Biochemist: The target is a DUF503 domain-containing protein from an Acidobacteriota bacterium: MRSRVVTFSFRTDVSGERQDQILNEIAGWKQIEGASHLNRDAKLGLLQRLCYAYVSHDADTDDVVRRLNEFPEIETASEPPRRHL

The starting antibody Fv, numbered sequentially along each chain, is: VH: DVQLQESGPSLVKPSQTLSLTCSVTGDSITNEGWSWIRKFPGNRLEYMGYVEDEEDIFYNPSLKSRISITRDTSKNQYYLDLNSVTTEDTATYYCANDDLDYWGQGTLVTVSA VL: DIVLTQSPATLSVTPGNSVSLSCRASQSVFPYFHWYQQKSHESPRLLIKYIKFRASGIPSRFRGRGRGTRFRLSINSVETEDFGMYFCQQSMILPYTFGGGTKLEIK

Predicted complex (target, then binder):
Amino acid sequence: MRSRVVTFSFRTDVSGERQDQILNEIAGWKQIEGASHLNRDAKLGLLQRLCYAYVSHDADTDDVVRRLNEFPEIETASEPPRRHL
Amino acid sequence: DVQLQESGPSLVKPSQTLSLTCSVTGDSITNEGWSWIRKFPGNRLEYMGYVEDEEDIFYNPSLKSRISITRDTSKNQYYLDLNSVTTEDTATYYCANDDLDYWGQGTLVTVSA
Amino acid sequence: DIVLTQSPATLSVTPGNSVSLSCRASQSVFPYFHWYQQKSHESPRLLIKYIKFRASGIPSRFRGRGRGTRFRLSINSVETEDFGMYFCQQSMILPYTFGGGTKLEIK
Repeated sequence: MRSRVVTFSFRTDVSGERQDQILNEIAGWKQIEGASHLNRDAKLGLLQRLCYAYVSHDADTDDVVRRLNEFPEIETASEPPRRHL
Repeated sequence: DVQLQESGPSLVKPSQTLSLTCSVTGDSITNEGWSWIRKFPGNRLEYMGYVEDEEDIFYNPSLKSRISITRDTSKNQYYLDLNSVTTEDTATYYCANDDLDYWGQGTLVTVSA
Repeated sequence: DIVLTQSPATLSVTPGNSVSLSCRASQSVFPYFHWYQQKSHESPRLLIKYIKFRASGIPSRFRGRGRGTRFRLSINSVETEDFGMYFCQQSMILPYTFGGGTKLEIK
């Protein structure tokens, strides 16, 4: 079973305006159904910069992670942890 | 584009095997995994399991090996078999893709003597 | 299994008013959390995937939020077509589980 979501975070020196521009760009990818901050109003800076993207059914999640990590503004991108029974 | 349709008996006697078919149109069933879900009277939904291929199958432990989910790629169909049914297995049964994005219309199966 | 607890069980509202439905998970499911609508004699319909992403064709009056264990679905200016059952669902851990539902009904 494959994951259809990726998480990523922006570096601390990336402005909110630039973060929004990149999210708008990512949301336009064929592989992406949507992309957004998790909680823009979080008190902790790490949580405030945390984002996630919903990957299209036919897309390769690993390819999306690779493309996200190509942005110099993105600190890390990965599949979120998932527990199995 | 993708459509799912459940078919099978609407009445099954206790101790028998409940067998349902999901017919998929608009795409090949080899392109993703496929799930069965049921809804009991009283609006409780239960995820039963999925099949992607013979090496990637999941069955809800609550069904205690009574369940089998299989597919026939030549017919573009997948199947639910639930053994040794009781009246507690009375439910509306749905097929869906593995992400639960697309659902069939559902088929009510009543288990009664 | 992850238990999803929905509240309230029933919510009566006059069309035009706004409502909020709650779902609590017994452990963190971020971001594997989804909302479905089911009207009488219909199959479940995906409303919101991965906490806040509306499915195709879902009006903007439906909004999802939450993280970790606590999630909400908001419906601004409820319309008559919105009445029915609402279920939350998690896909972090197999078996997937659903909440017990909230019935949205006309006041």

Structural biologist: Every structure and binding outcome here is computed, not measured.

Biochemist: Is light-chain p.Phe53Trp + p.Met92Asp predicted to bind more or less avidly than the starting template?

Structural biologist: Less avidly. Phe53 in CDR-L2 lies against target Gly34, Ala35, Ser36, Tyr52 and Tyr54, while Met92 in CDR-L3 grazes target Pro81 to Arg83. The candidate cannot be placed reliably, so contacts offer no explanation.

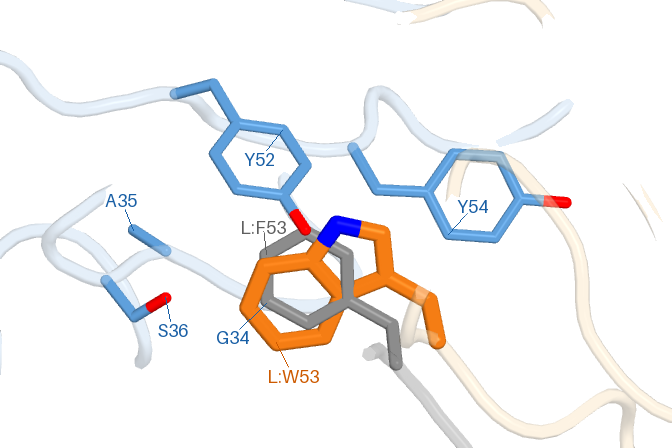
Light-chain p.Phe53Trp near target Ser36, Tyr52 and Tyr54, with the old side chain gray, the new orange and the target blue. Dashes in these pictures mark polar contacts in a single prediction; some don't hold up in repeat predictions, and the text doesn't count them.

Biochemist: Will light-chain p.Met92Asp + p.Leu94Ser engage the target more strongly?

Structural biologist: No, less strongly, by prediction. Both mutations make hydrophobic CDR-L3 residues polar, and Leu94 originally brushes target Arg83 and Leu85. Again the binding geometry is too uncertain to interpret.

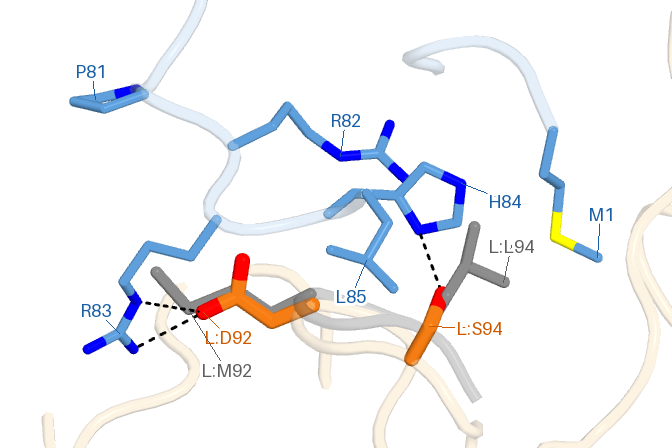
Light-chain p.Met92Asp + p.Leu94Ser beside target Arg82, Arg83 and Leu85.

Biochemist: What happens to binding with heavy-chain p.Asp98Pro + light-chain p.Pro95Lys?

Structural biologist: Predicted binding decreases. Neither original residue, in CDR-H3 and CDR-L3 respectively, consistently touches the target. Adding and removing prolines might reshape these loops, but there is no dependable model to show it.

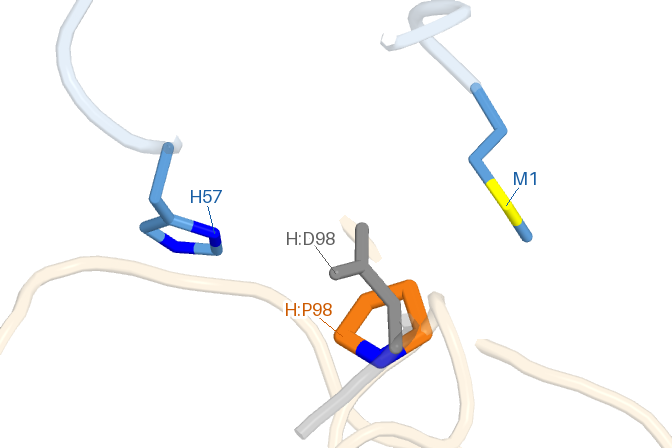
Heavy-chain p.Asp98Pro with target Met1 and His57.

Biochemist: Would you call heavy-chain p.Glu52Tyr + p.Asp99Asn a stronger or weaker binder?

Structural biologist: Weaker, as modelled. Glu52 in CDR-H2 only skims target Met1, but Asp99 in CDR-H3 forms a salt bridge with target Arg4. Neutral asparagine cannot supply that charge, a plausible cost, though the new arrangement is unresolved.

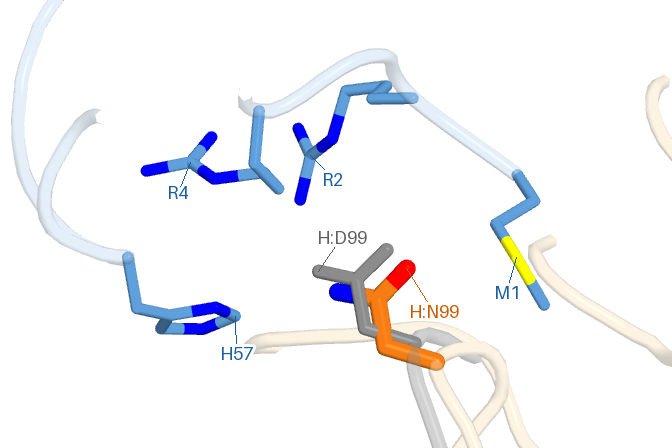
Heavy-chain p.Asp99Asn near target Arg4.

Biochemist: Does light-chain p.Phe30Ala + p.Phe53Trp gain or lose affinity?

Structural biologist: It gains a great deal of predicted affinity and becomes the template. Trp53 covers the same patch as phenylalanine and adds a hydrogen bond to target Tyr52, which its indole NH makes possible. In CDR-L1, Phe30 rests against target Thr7 and Leu38, whereas alanine just reaches Leu38. Neighbouring Pro31 leaves target Pro80 for Leu38 and Tyr52, so trimming the ring may let the loop resettle. Tryptophan also appears in the first candidate, so its value may depend on its partners.

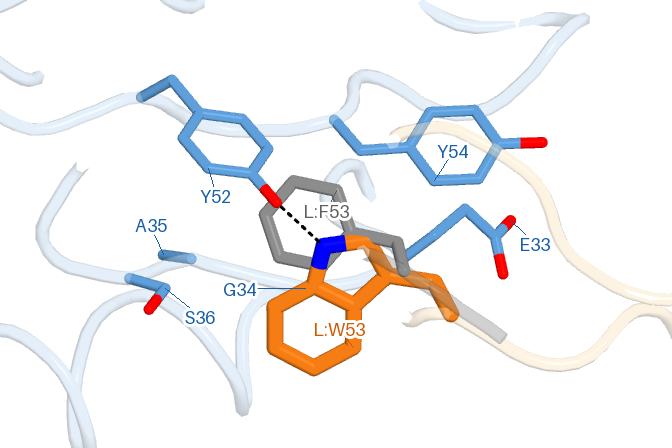
Light-chain p.Phe53Trp with target Gly34, Ser36, Tyr52 and Tyr54.

Biochemist: Which way does affinity move with heavy-chain p.Tyr50Lys + light-chain p.Tyr50Arg?

Structural biologist: Sharply downward, in the prediction. The heavy-chain tyrosine, in CDR-H2, holds target Met1. The light-chain one, in CDR-L2, lies against target Arg4, Val5 and Tyr54 and hydrogen-bonds to the Arg4 backbone. No trustworthy complex emerges, but replacing rings with positive charges probably suits this arginine-rich site poorly.

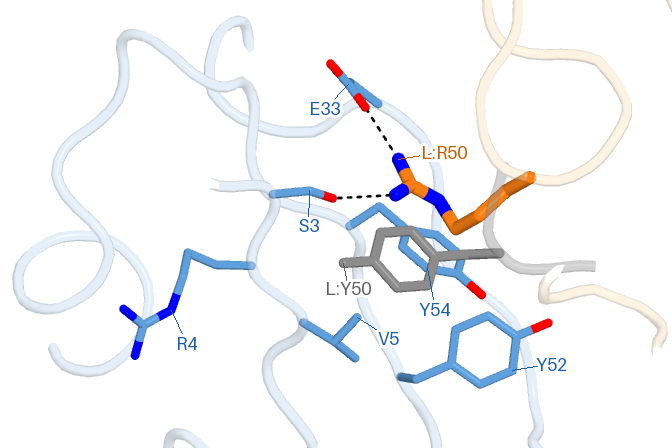
Light-chain p.Tyr50Arg near target Arg4, Val5 and Tyr54.

Biochemist: Does heavy-chain p.Asn97Arg + light-chain p.Tyr50Leu bind more or less avidly than the template?

Structural biologist: Less avidly, the model says. Arg97 in CDR-H3 hydrogen-bonds to target His57, which asparagine hardly reaches. Leu50 keeps target Val5 and Tyr54 but, lacking tyrosine's length and hydroxyl, loses Arg4. The binder also shifts position, so blame is hard to assign.

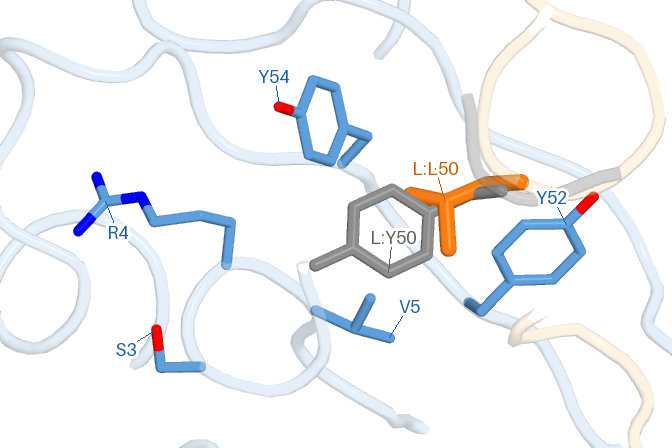
Light-chain p.Tyr50Leu with target Arg4, Val5 and Tyr54.

Biochemist: Will heavy-chain p.Tyr50Glu + p.Asp56Asn engage the target more strongly?

Structural biologist: No, about as strongly in the model, and the template stays. Both CDR-H2 positions lose hydrogen bonds to the target Met1 backbone, and Asn56 gives up aspartate's salt bridge with target Arg82. Heavy-chain Glu52 picks up that arginine, which may compensate.

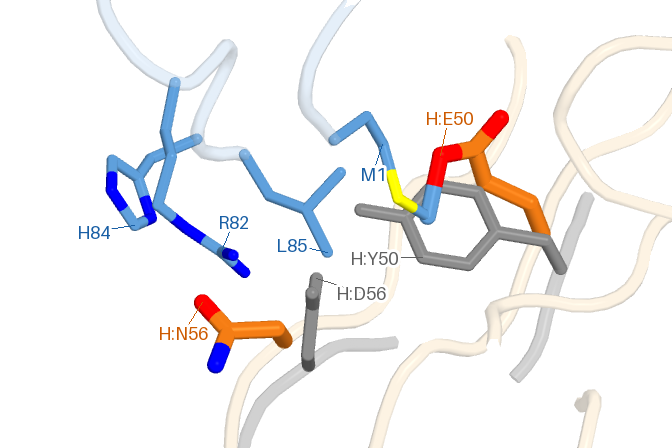
Heavy-chain p.Tyr50Glu + p.Asp56Asn near target Met1, Arg82 and His84.

Biochemist: What happens to binding with light-chain p.Pro31Phe + p.Trp53Phe?

Structural biologist: Predicted binding decreases greatly. Phe31 keeps proline's contacts with target Val5, Leu38 and Tyr52 and adds Thr7, but Phe53 cannot hydrogen-bond to Tyr52, and heavy-chain contacts with target Met1 disappear. Losing proline's rigidity may matter too.

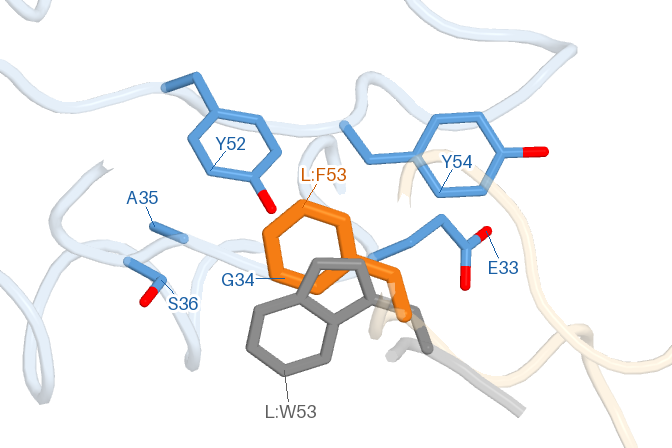
Light-chain p.Trp53Phe with target Ser36, Tyr52 and Tyr54.

Biochemist: Would light-chain p.Tyr32Ile + p.Ile93Glu be a stronger or weaker binder?

Structural biologist: Much weaker, as computed. Tyr32 in CDR-L1 sits against target Ser3 and Val5, while the shorter isoleucine only grazes Ser3. Glu93 in CDR-L3 forms no salt bridge and loses isoleucine's faint contact with target Arg83. An acid near an arginine does not guarantee pairing.

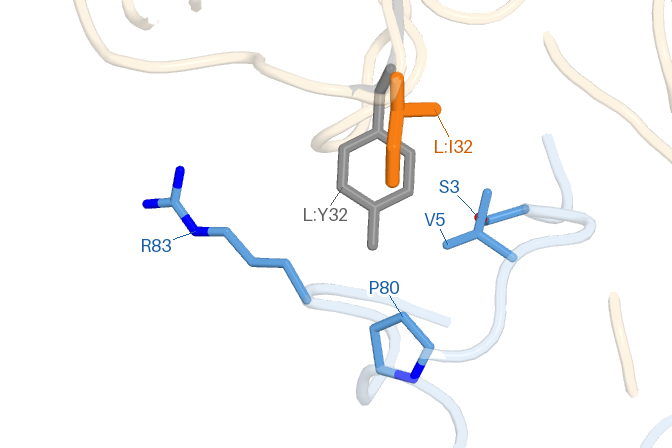
Light-chain p.Tyr32Ile near target Ser3 and Val5.

Biochemist: Does light-chain p.Tyr50Ser + p.Leu94Phe gain or lose affinity?

Structural biologist: It loses a lot of predicted affinity. Ser50 keeps its backbone hydrogen bond to target Tyr52 and its contact with Tyr54, but loses Arg4 and Val5. Phe94 drops leucine's contact with target His84. Every candidate replacing light-chain Tyr50 so far fares worse, suggesting its ring matters, although each carries another mutation.

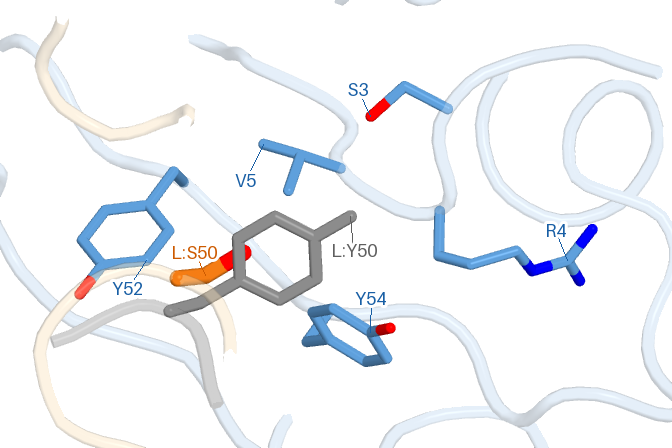
Light-chain p.Tyr50Ser with target Arg4, Val5 and Tyr54.

Biochemist: Which way does affinity move with heavy-chain p.Phe58Trp + light-chain p.Met92Asp?

Structural biologist: Upward, by prediction, and this becomes the template. The larger Trp58 in CDR-H2 settles against target His84, and Asp92 forms a salt bridge with target Arg83, where the old residues make only glancing contact. Heavy-chain Tyr50 also moves from target Met1 to Arg82. Asp92 features in two earlier candidates that fare worse, so it may need this setting, or Trp58 may supply the gain.

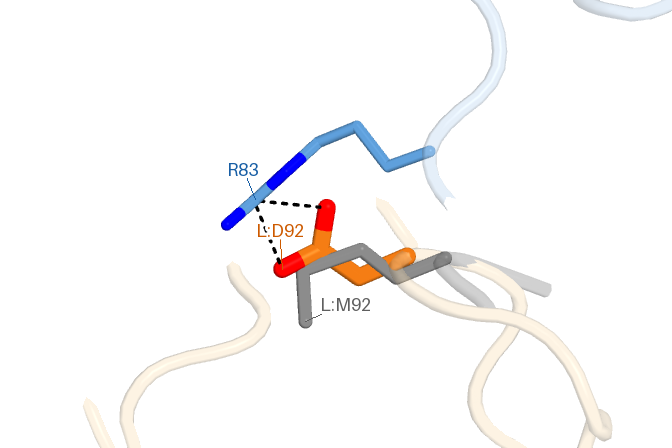
Light-chain p.Met92Asp beside target Arg83.

Biochemist: Does heavy-chain p.Glu32Leu + light-chain p.Tyr96Thr bind more or less avidly?

Structural biologist: Less avidly, as modelled. Leu32 in CDR-H1 loses glutamate's slight contact with target His57, and neither tyrosine nor threonine at CDR-L3 position 96 steadily touches the target. The cost may be indirect, since heavy-chain Tyr50 and Asp98 both release target Arg82.

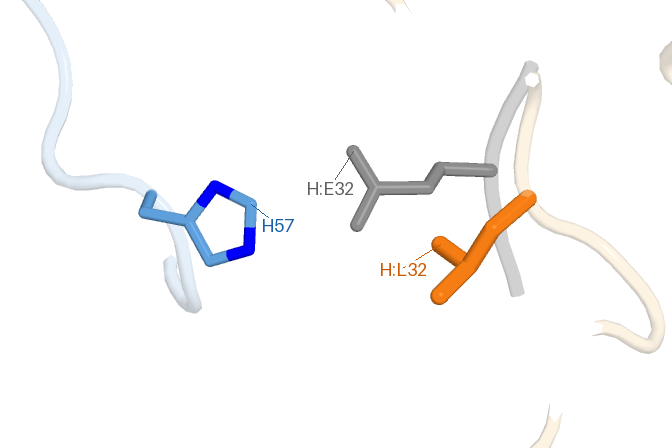
Heavy-chain p.Glu32Leu near target His57.

Biochemist: Will heavy-chain p.Tyr102Trp + light-chain p.Leu94Tyr engage the target more strongly?

Structural biologist: Yes, more strongly in the prediction, so both enter the template. Trp102 in CDR-H3 rests against target His57, which the smaller tyrosine scarcely reaches. Tyr94 retains leucine's contacts with target Arg82 and His84 and extends its backbone hydrogen bonding from Arg83 to Leu85. Heavy-chain Tyr50 gains a hydrogen bond to target His84. The two mutations' shares cannot be separated.

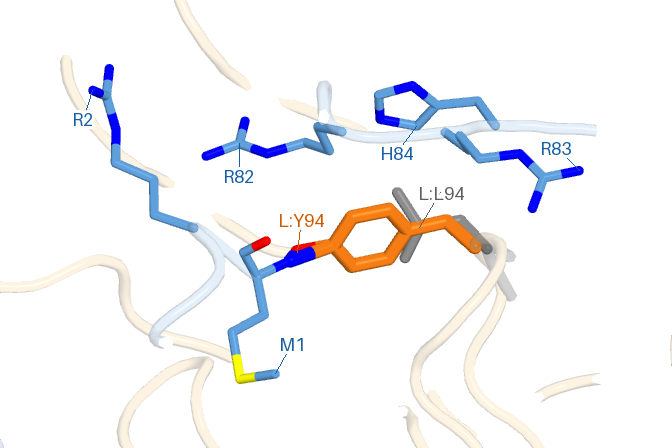
Light-chain p.Leu94Tyr with target Arg82, Arg83 and His84.

Biochemist: What happens to binding with heavy-chain p.Tyr50Asn + light-chain p.Ile51Arg?

Structural biologist: Computed binding decreases steeply. Asn50 loses tyrosine's hydrogen bonds to target Arg82 and His84. In CDR-L2, Ile51 merely brushes target Tyr52, while arginine reaches the target backbone at His37 and Leu38, yet heavy-chain Asp99 and Asp101 lose their salt bridges with target Arg4. The earlier glutamate at heavy-chain position 50 is tolerated, but in a template where the tyrosine holds target Met1 instead.

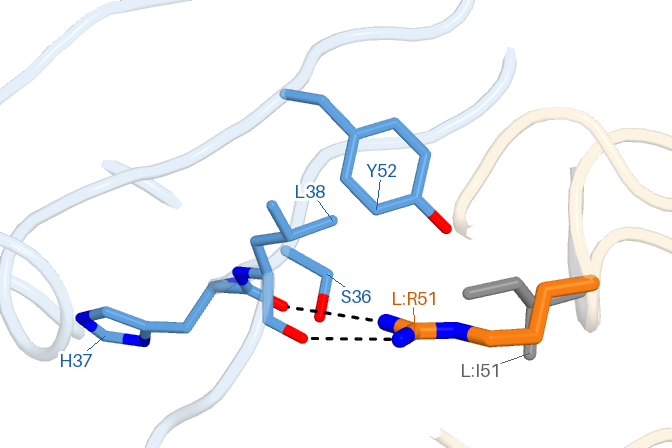
Light-chain p.Ile51Arg near target His37, Leu38 and Tyr52.

Biochemist: Would heavy-chain p.Asp101Glu + light-chain p.Lys49Tyr be a stronger or weaker binder?

Structural biologist: Much weaker, by prediction. Glu101 in CDR-H3 keeps the salt bridge with target Arg4 and adds a hydrogen bond to His57. Framework Tyr49 keeps lysine's contact with target Tyr54 and hydrogen-bonds to Glu33. Those contacts don't explain the drop, though light-chain Trp53 and heavy-chain Tyr50 lose their hydrogen bonds to target Tyr52 and Arg82, respectively.

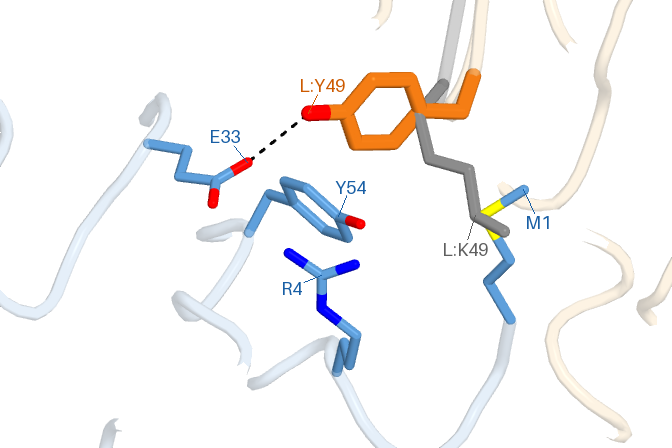
Light-chain p.Lys49Tyr with target Glu33 and Tyr54.

Biochemist: Does light-chain p.Trp53Phe + p.Tyr94Leu gain or lose affinity?

Structural biologist: It loses predicted affinity. Phe53 covers the same target residues but again lacks the hydrogen bond to Tyr52, a likely contributor. Leu94 keeps all of tyrosine's contacts, including the backbone bond to target Leu85, so that bond does not require tyrosine.

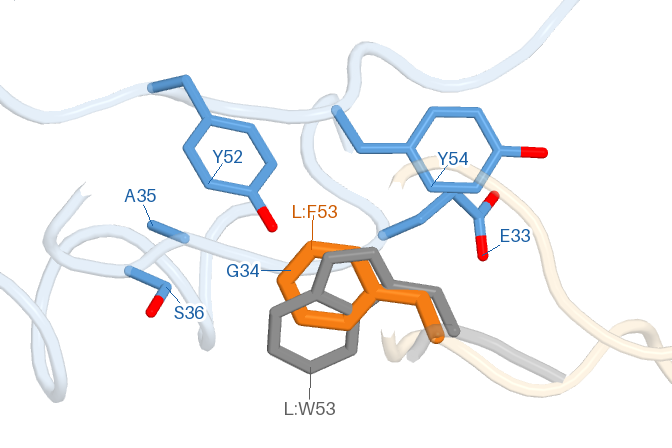
Light-chain p.Trp53Phe with target Gly34, Ala35, Tyr52 and Tyr54.

Biochemist: Which way does affinity move with heavy-chain p.Asp56Asn + light-chain p.Ile51Leu?

Structural biologist: Predicted affinity stays about level, and the template stands. Asn56 loses the salt bridge with target Arg82, while Leu51 sits more closely against target Tyr52 than isoleucine. Both candidates carrying Asn56 break even, suggesting this bridge is dispensable or easily offset.

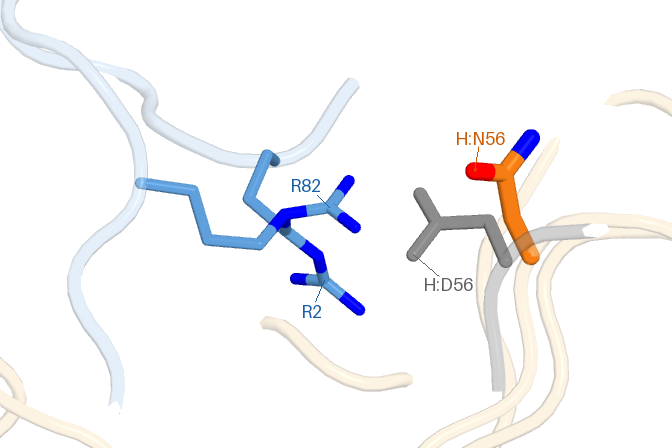
Heavy-chain p.Asp56Asn near target Arg82.

Biochemist: Which design comes out best overall?

Structural biologist: The one with heavy-chain p.Phe58Trp + p.Tyr102Trp and light-chain p.Phe30Ala + p.Phe53Trp + p.Met92Asp + p.Leu94Tyr. It is predicted to bind far better than the start, with a confidently modelled interface: VH: DVQLQESGPSLVKPSQTLSLTCSVTGDSITNEGWSWIRKFPGNRLEYMGYVEDEEDIWYNPSLKSRISITRDTSKNQYYLDLNSVTTEDTATYYCANDDLDWWGQGTLVTVSA VL: DIVLTQSPATLSVTPGNSVSLSCRASQSVAPYFHWYQQKSHESPRLLIKYIKWRASGIPSRFRGRGRGTRFRLSINSVETEDFGMYFCQQSDIYPYTFGGGTKLEIK

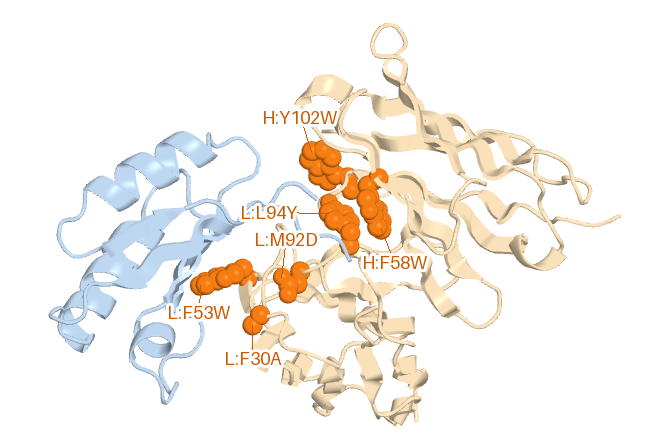
The whole final complex, target pale blue and binder pale orange, with side chains that differ from the start as orange spheres.

Biochemist: What does this target want from a binder?

Structural biologist: The predictions favor aromatic cover for its strands. Light-chain Tyr32 and Tyr50 meet target Val5, and light-chain Trp53 spans target Gly34, Ala35, Tyr52 and Tyr54 while hydrogen-bonding to Tyr52. Nearby, the favored light-chain pairing is a small Ala30 beside Pro31.

They also favor well-placed acids for the arginines: heavy-chain Asp99 and Asp101 for target Arg4, light-chain Asp92 for target Arg83, and heavy-chain Glu52 for target Arg82, with heavy-chain Asp56 apparently less important. Large rings suit the histidines, with heavy-chain Trp102 at target His57 and heavy-chain Trp58 at target His84. Heavy-chain Tyr50 and light-chain Ile93 and Tyr94 help hold the target's tail, from Arg82 to Leu85.

The predictions argue against introducing positive charges, shrinking light-chain Tyr32, Tyr50 or Trp53, and adding contacts at the expense of established ones. Since every mutation comes paired with another, these preferences for individual positions remain inferences.